# Minibinder design against the putative oxidoreductase DltE

Target, putative oxidoreductase DltE from Bacteroidota: MINVTSGLAFVPYTKVPVYSATKAFFHSFTLSLQYLLQSKNIEVIEIIPPALNTDLGGKGLHDAAPPVSDFIQAIFNQLQAGKTELTFSFSEVLVKANPEELKSAFQRLNPS

Starting binder: SKRNFIILAKLIFKLGLSEKQAREAVRVILKSQGIDDEELEELFISAFRKYRASGDGRIDEEIEELMEEIAERVEELS

The two are predicted to dock like this:
């Protein structure tokens, strides 16, 4: 099972509050699935993209976003290493962040 | 491996990429396996186009079968 969530699950973008909330729900649900399905030998892999520079995914919001090719290579390397929580760039920072760092990241993503 | 290729292929479908970006992404995967095969690239892009044409975000049985075929050939060539 492959669940594609987002760094926005950890720090919402207030210009897309429903999307951010949906990703937070999906991340939380994925953690439960990983636990509940482990006993059934069902592997649940979470892929947590950063904001990517995609032609379809909100250009201008992601001007500093990493190339998709770099993201794909990083996910491939993590799969080869047997990881089940796959991150890259800013999403790796958010997943590892403590509560104070998340508050700081929120302010940077949503400046006044 | 065949499992890892299928996982990455499904990821590429779900990222909201253009066809150009999807082609670049599959080239990264194939090149990382030592494969330079334009026929395999085009087969993958045909599956990607089919996924996009459905408009409902589903990976149907035909697309799953194409992905399995590509993954098998990648394993043979790697």
């Amino acid at each position: 099972m492959i669940n594609v969530t987002s760094g926005l699950a950890f720090v919402p973008y207030t210009k897309v509050p429903v999307y951010s909330a949906t990703k937070a729900f999906f991340h939380s649900f994925t953690l439960s699935l990983q636990y509940l399905l482990q006993s059934k030998n069902i592997e649940v892999i979470e892929i947590i993209p950063p904001a990517l520079n995609t032609d379809l995914g909100g250009k201008g919001l992601h001007d500093a976003a990493p190339p998709v090719s770099d993201f794909i290579q990083a996910i491939f390397n993590q799969l080869q290493a047997g990881k089940t929580e796959l991150t890259f760039s800013f999403s790796e920072v958010l997943v590892k962040a403590n509560p104070e760092e998340l508050k700081s990241a929120f302010q940077r993503l949503n400046p006044s | 491996s065949k499992r890892n290729f299928i996982i990455l292929a499904k990821l590429i479908f779900k990222l909201g990429l253009s066809e150009k970006q999807a082609r670049e992404a599959v080239r990264v995967i194939l090149k990382s396996q030592g494969i330079d095969d334009e026929e395999l690239e085009e087969l993958f892009i045909s599956a990607f186009r089919k996924y996009r044409a459905s408009g409902d975000g589903r990976i149907d049985e035909e697309i799953e079968e194409l992905m399995e075929e590509i993954a098998e050939r990648v394993e043979e060539l790697s």

The structures and binding effects described here may be plausible, but all are computed rather than measured.

Step 1. I7L/K10I/S32F is predicted to be harmful relative to the starting binder, the first parent sequence. In helix 1, binder I7 rests against target I2, I45 and L79, whereas the differently branched leucine misses I45. Binder positions 10 and 32 still touch target I2 and F76, respectively. The lost hydrophobic contact may matter, but the three effects cannot be separated.

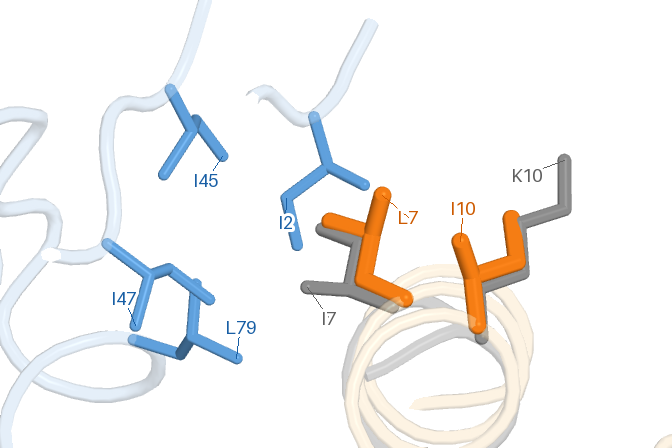
I7L and K10I near target I2, I45, I47 and L79, with old side chains in gray, new ones in orange and target residues in blue. Only one of the repeated predictions is pictured each time, with dashes for its possible hydrogen bonds; some don't hold up in repeat predictions, and the text doesn't count them.

Step 2. N4D/E24F/A25E is predicted to be very harmful, and the binder can no longer be placed reliably. In the parent sequence, N4 grazes target L79 and Q80, A25 in helix 2 grazes target I72, and E24 has no stable partner. One possible cause is the cost of bringing carboxylates up to a hydrophobic surface.

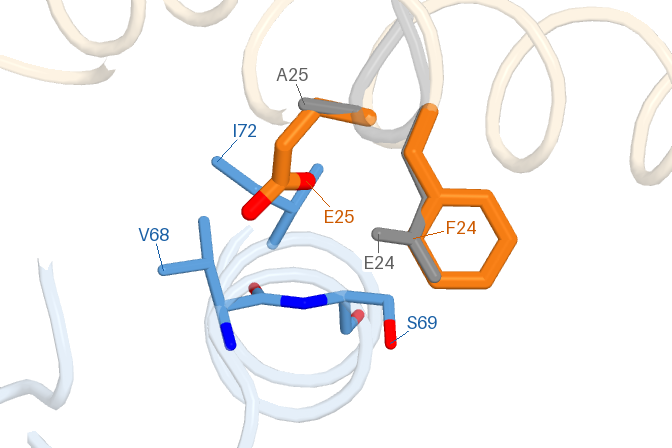
A25E and E24F, overlaid on the earlier design's pose, near target V68, S69 and I72.

Step 3. For L11F/E24R/I29L, the predicted effect is strongly harmful. Binder F11 meets the same target residues as L11 (V4, I47, F71, I72 and I75), position 29 loses target I72, and position 24 stays unengaged. Nearby contacts rearrange, and binder Q21 loses its hydrogen bond to the target N53 backbone. The bulkier ring, the reshaped side chain at 29, or both may disturb the fit.

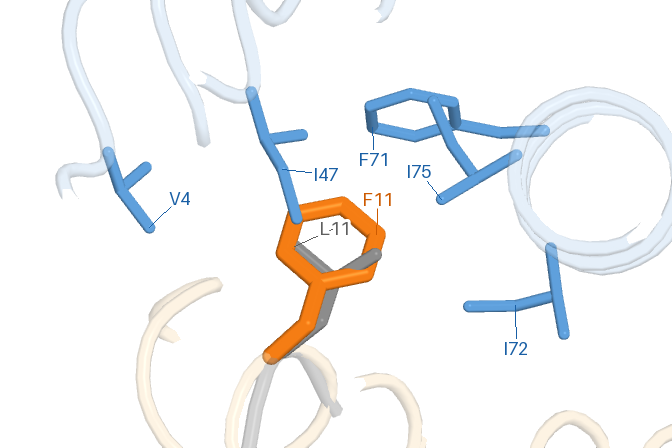
L11F among target V4, I47, F71, I72 and I75.

Step 4. L8M is predicted to be helpful and enters the parent sequence. Methionine at this helix 1 position keeps leucine's contacts with I75, F76 and L79 on a target helix and also reaches I72. In binder helix 2, V28 gains target I72 while I29 and Q33 gain target F76, although binder L11 and L15 give up some packing. The longer, flexible side chain probably follows this hydrophobic surface more closely.

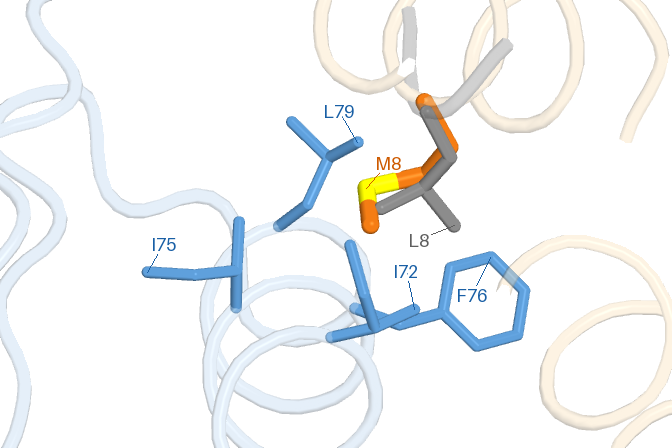
L8M beside target I72, I75, F76 and L79.

Step 5. M8H is predicted to be very harmful, so M8 stays. Histidine forms a hydrogen bond to the target F76 backbone and still touches F76 and L79, but loses target I72 and I75. A rigid, polar ring seems a poor replacement for a flexible nonpolar chain here, even with the added bond.

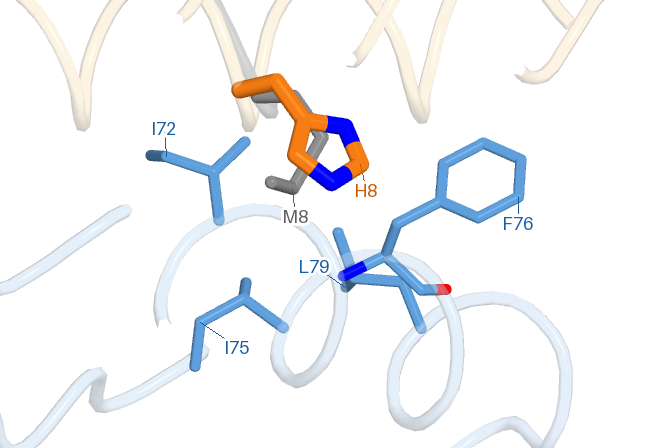
M8H beside target I72, I75, F76 and L79.

Step 6. S32N is predicted to be harmless but brings no gain, and is not kept. In helix 2, asparagine retains the contact with target F76 and adds a hydrogen bond to target Q73, while binder I29 loses F76. The new bond may do little more than replace bonds to water.

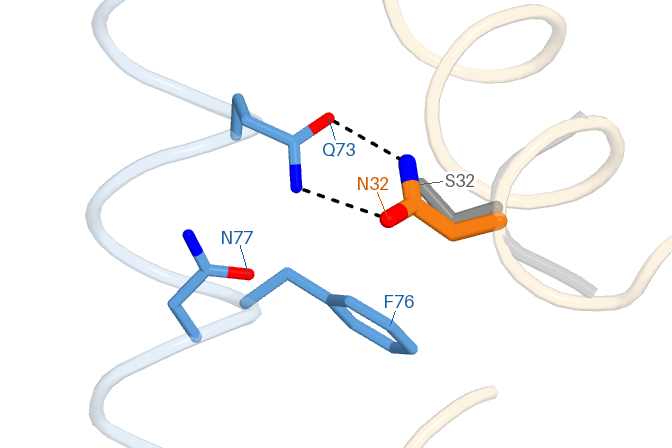
S32N near target Q73, F76 and N77.

Step 7. The prediction for S32V is neutral, and the parent sequence stands. Valine lies against target Q73 as well as F76. Since serine, asparagine and valine fare alike, binder position 32 appears to accept modestly sized side chains whether polar or not.

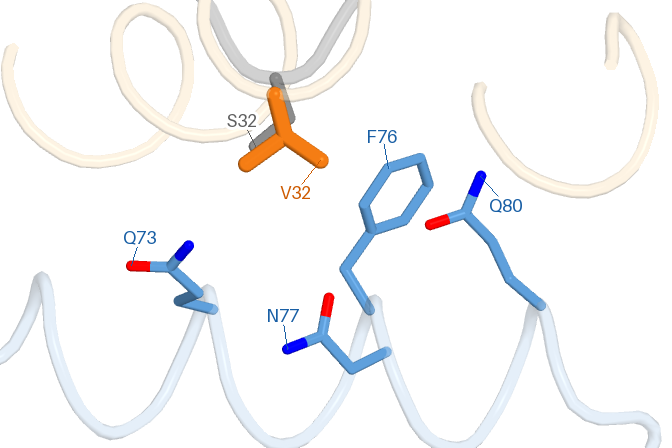
S32V near target Q73, F76, N77 and Q80.

Step 8. K10Q is predicted to make no real difference and is not adopted at this step. Glutamine leans on I2, in a target strand, just as lysine does, which suggests that this contact needs no positive charge.

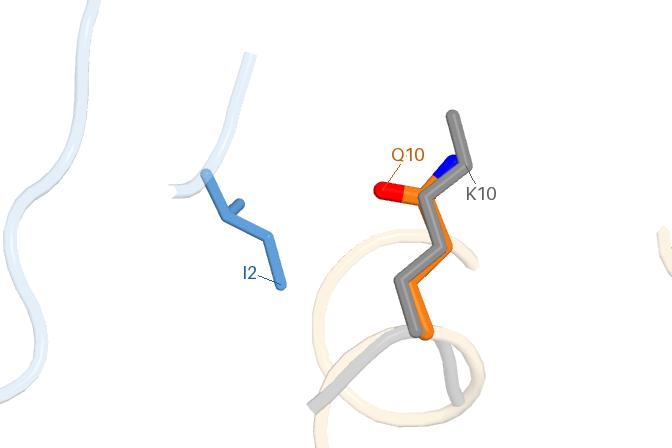
K10Q beside target I2.

Step 9. Q33M is predicted to be harmless, without improving on the parent sequence. Either side chain reaches from helix 2 to target F76, so the more hydrophobic residue finds no new partner. Q33 stays.

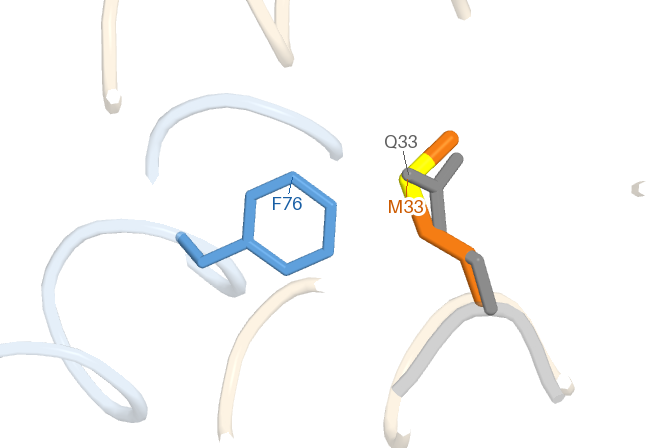
Q33M beside target F76.

Step 10. K20R has a neutral predicted effect and is left out. Binder K20 in helix 2 makes no lasting contact with the target, while arginine forms a salt bridge with target D55. Such a pair may bring little net benefit when water already solvates both charges well.

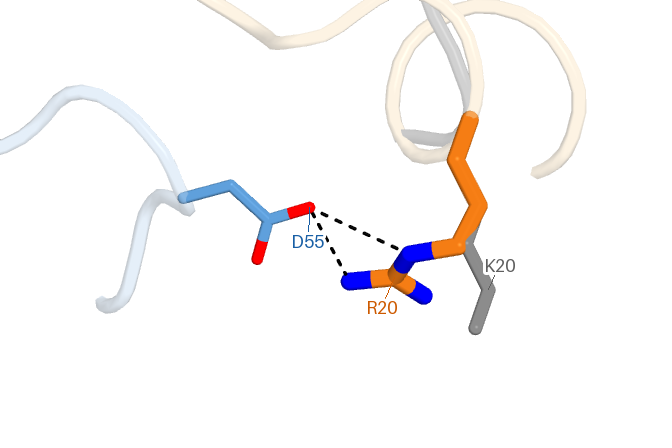
K20R beside target D55.

Step 11. Together, N4L/K10Q/E65A is predicted to be harmless, and the parent sequence is unchanged. Binder N4 touches target L79, and leucine extends this to F76 and Q80. Binder position 10 keeps target I2, and position 65 in helix 4 remains out of contact. The wider packing at position 4 brings no evident benefit in this combination.

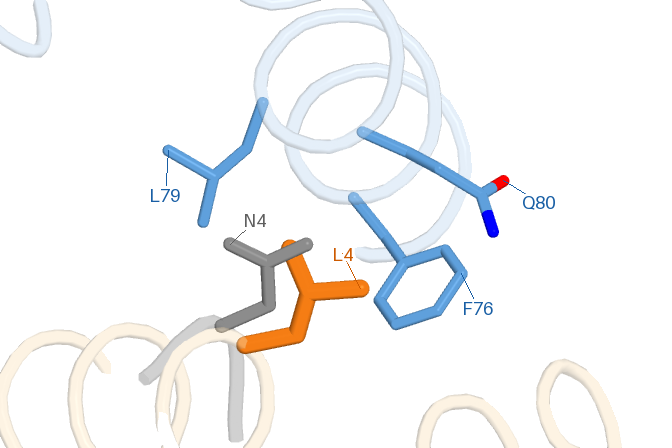
N4L near target F76, L79 and Q80.

Step 12. I12M/L17Q/A25K is predicted to be harmful. Binder position 12 loses its faint contact with target I72, loop position 17 lets go of target V68, and K25 meets V68 where alanine met I72. The binder shifts, separating its M8 from target L79 and its L11 from target I75. A long, charged residue in alanine's place could force this movement, though losing the loop leucine may also contribute.

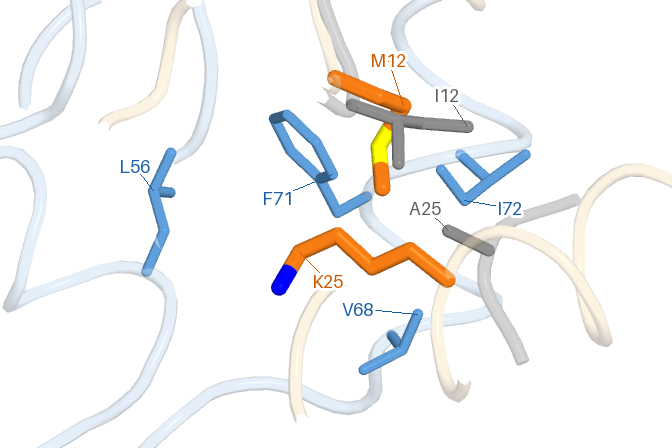
A25K and I12M near target L56, V68, F71 and I72.

Step 13. A harmful effect is predicted for K10D/L11Y/G16A. Binder Y11 gains target F71 and I72 but loses I75, D10 only brushes target I2, and loop position 16 trades light contacts with target T54 and D55 for one with G57. Binder K14 also loses both target V4 and its hydrogen bond to the I2 backbone. The large tyrosine or the short, charged aspartate may loosen helix 1 from that target strand.

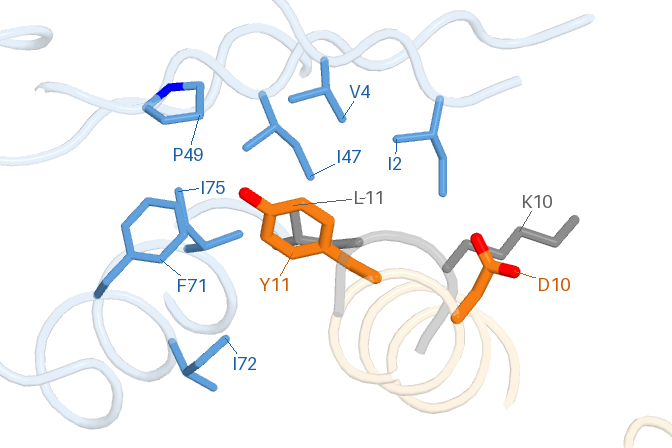
L11Y and K10D near target I2, V4, I47, F71, I72 and I75.

Step 14. K10Q/K14Q/I29V is predicted to be helpful, and all three substitutions join the parent sequence. Binder Q10 keeps target I2, while Q14 keeps target V4 but lacks lysine's hydrogen bond to the I2 backbone. The smaller V29 holds target F76 and releases I72, and binder L11 regains target F71. These contacts do not clearly explain the gain. K10Q alone is neutral in step 8, which points to the other two substitutions or to the combination.

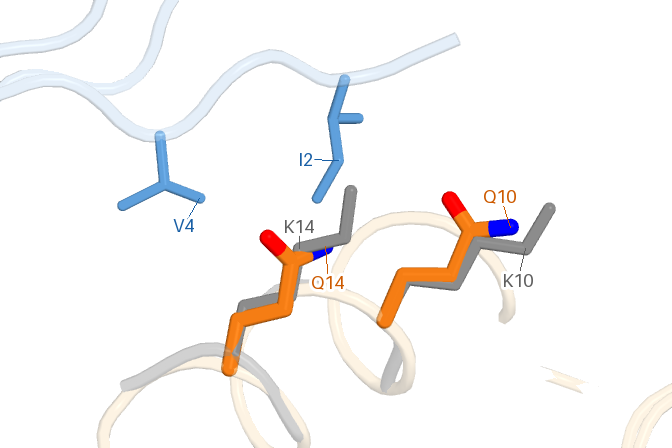
K14Q and K10Q beside target I2 and V4.

Step 15. L15M/A25L/Q33V is predicted to be harmful. Binder M15 adds target I72 to the existing F71 contact, L25 spreads from target I72 to V68 and S69, and V33 keeps target F76. However, binder L11 and Q14 both lose target V4, and binder L17 loses target V68. Extra bulk against the target helix may tip the binder away from the strand.

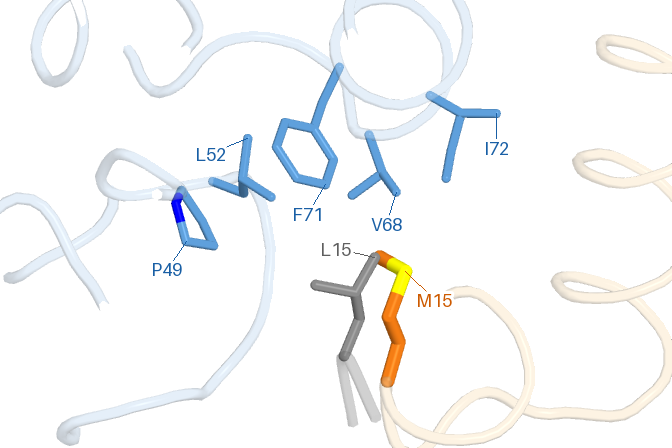
L15M near target P49, L52, V68, F71 and I72.

Step 16. N4I/Q14I/A25W is predicted to be severely harmful, leaving no dependable model of the complex. In the parent sequence, these positions touch target L79, V4 and I72, respectively. Tryptophan may be too large for the space alanine occupies, but its effect is not isolated.

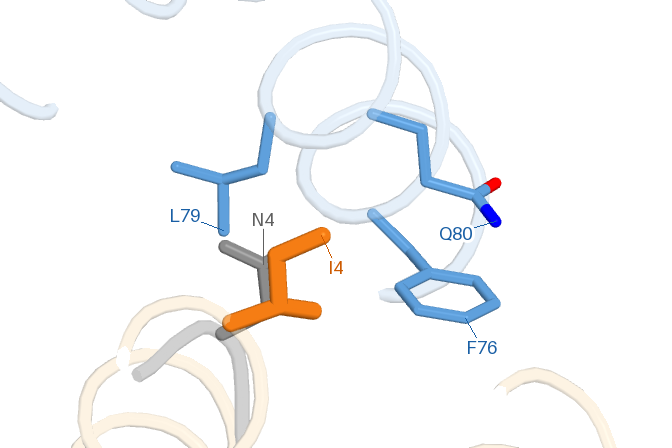
N4I near target F76, L79 and Q80.

Step 17. Q33W is predicted to be harmless but no improvement, so it is not kept. Tryptophan retains target F76 and reaches Q80, which also gains a hydrogen bond with binder N4. As with methionine, position 33 seems to have room for a hydrophobic side chain without needing one.

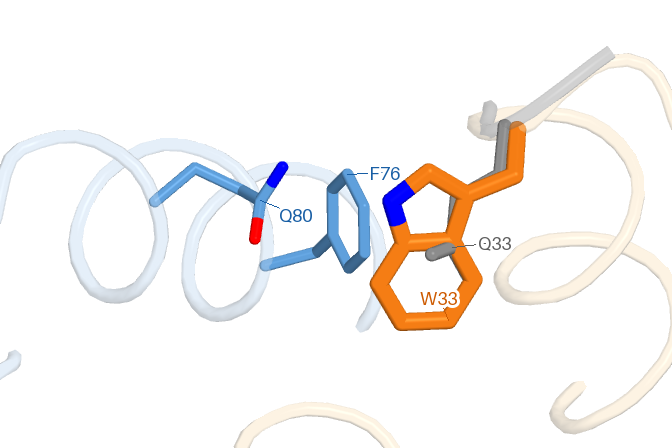
Q33W beside target F76 and Q80.

The best design carries L8M/K10Q/K14Q/I29V. It is predicted to be far better than the starting binder, and its interface is modelled with confidence.

Final binder: SKRNFIIMAQLIFQLGLSEKQAREAVRVVLKSQGIDDEELEELFISAFRKYRASGDGRIDEEIEELMEEIAERVEELS

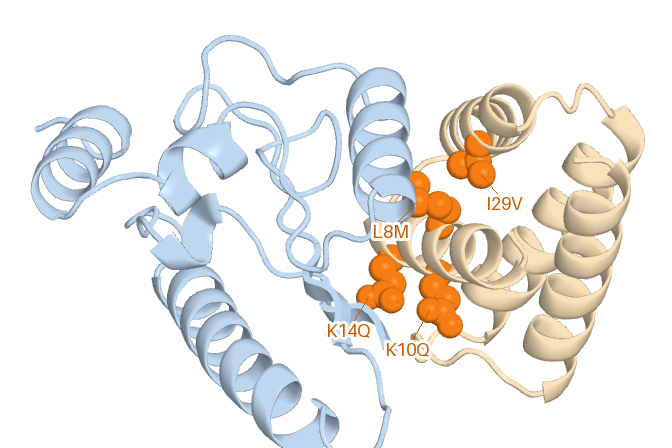
The final complex, with the target in pale blue, the binder in pale orange and the side chains that differ from the start as orange spheres.

The predictions favor a binder that covers the target's hydrophobic helix face (V68, F71, I72, I75, F76 and L79) while staying in touch with its strand residues I2, V4 and I47. Binder helix 1 supplies the nonpolar core through I7, M8, L11 and L15, and the clearest single preference is for flexible methionine at position 8. Binder L17, A25, V28 and V29 extend that surface, and uncharged glutamines at 10 and 14 suffice against the strand. Polar links join binder R3 to target E43, Q21 to the target N53 backbone, and S32 to target Q73.

The predictions disfavor histidine at binder position 8. They also suggest keeping alanine at 25 and avoiding aromatic rings at 11, although those positions change only alongside others. Added contacts at binder positions 4, 20, 32 and 33 bring little predicted benefit, so a close fit across the hydrophobic center appears to matter more than extra interactions around it.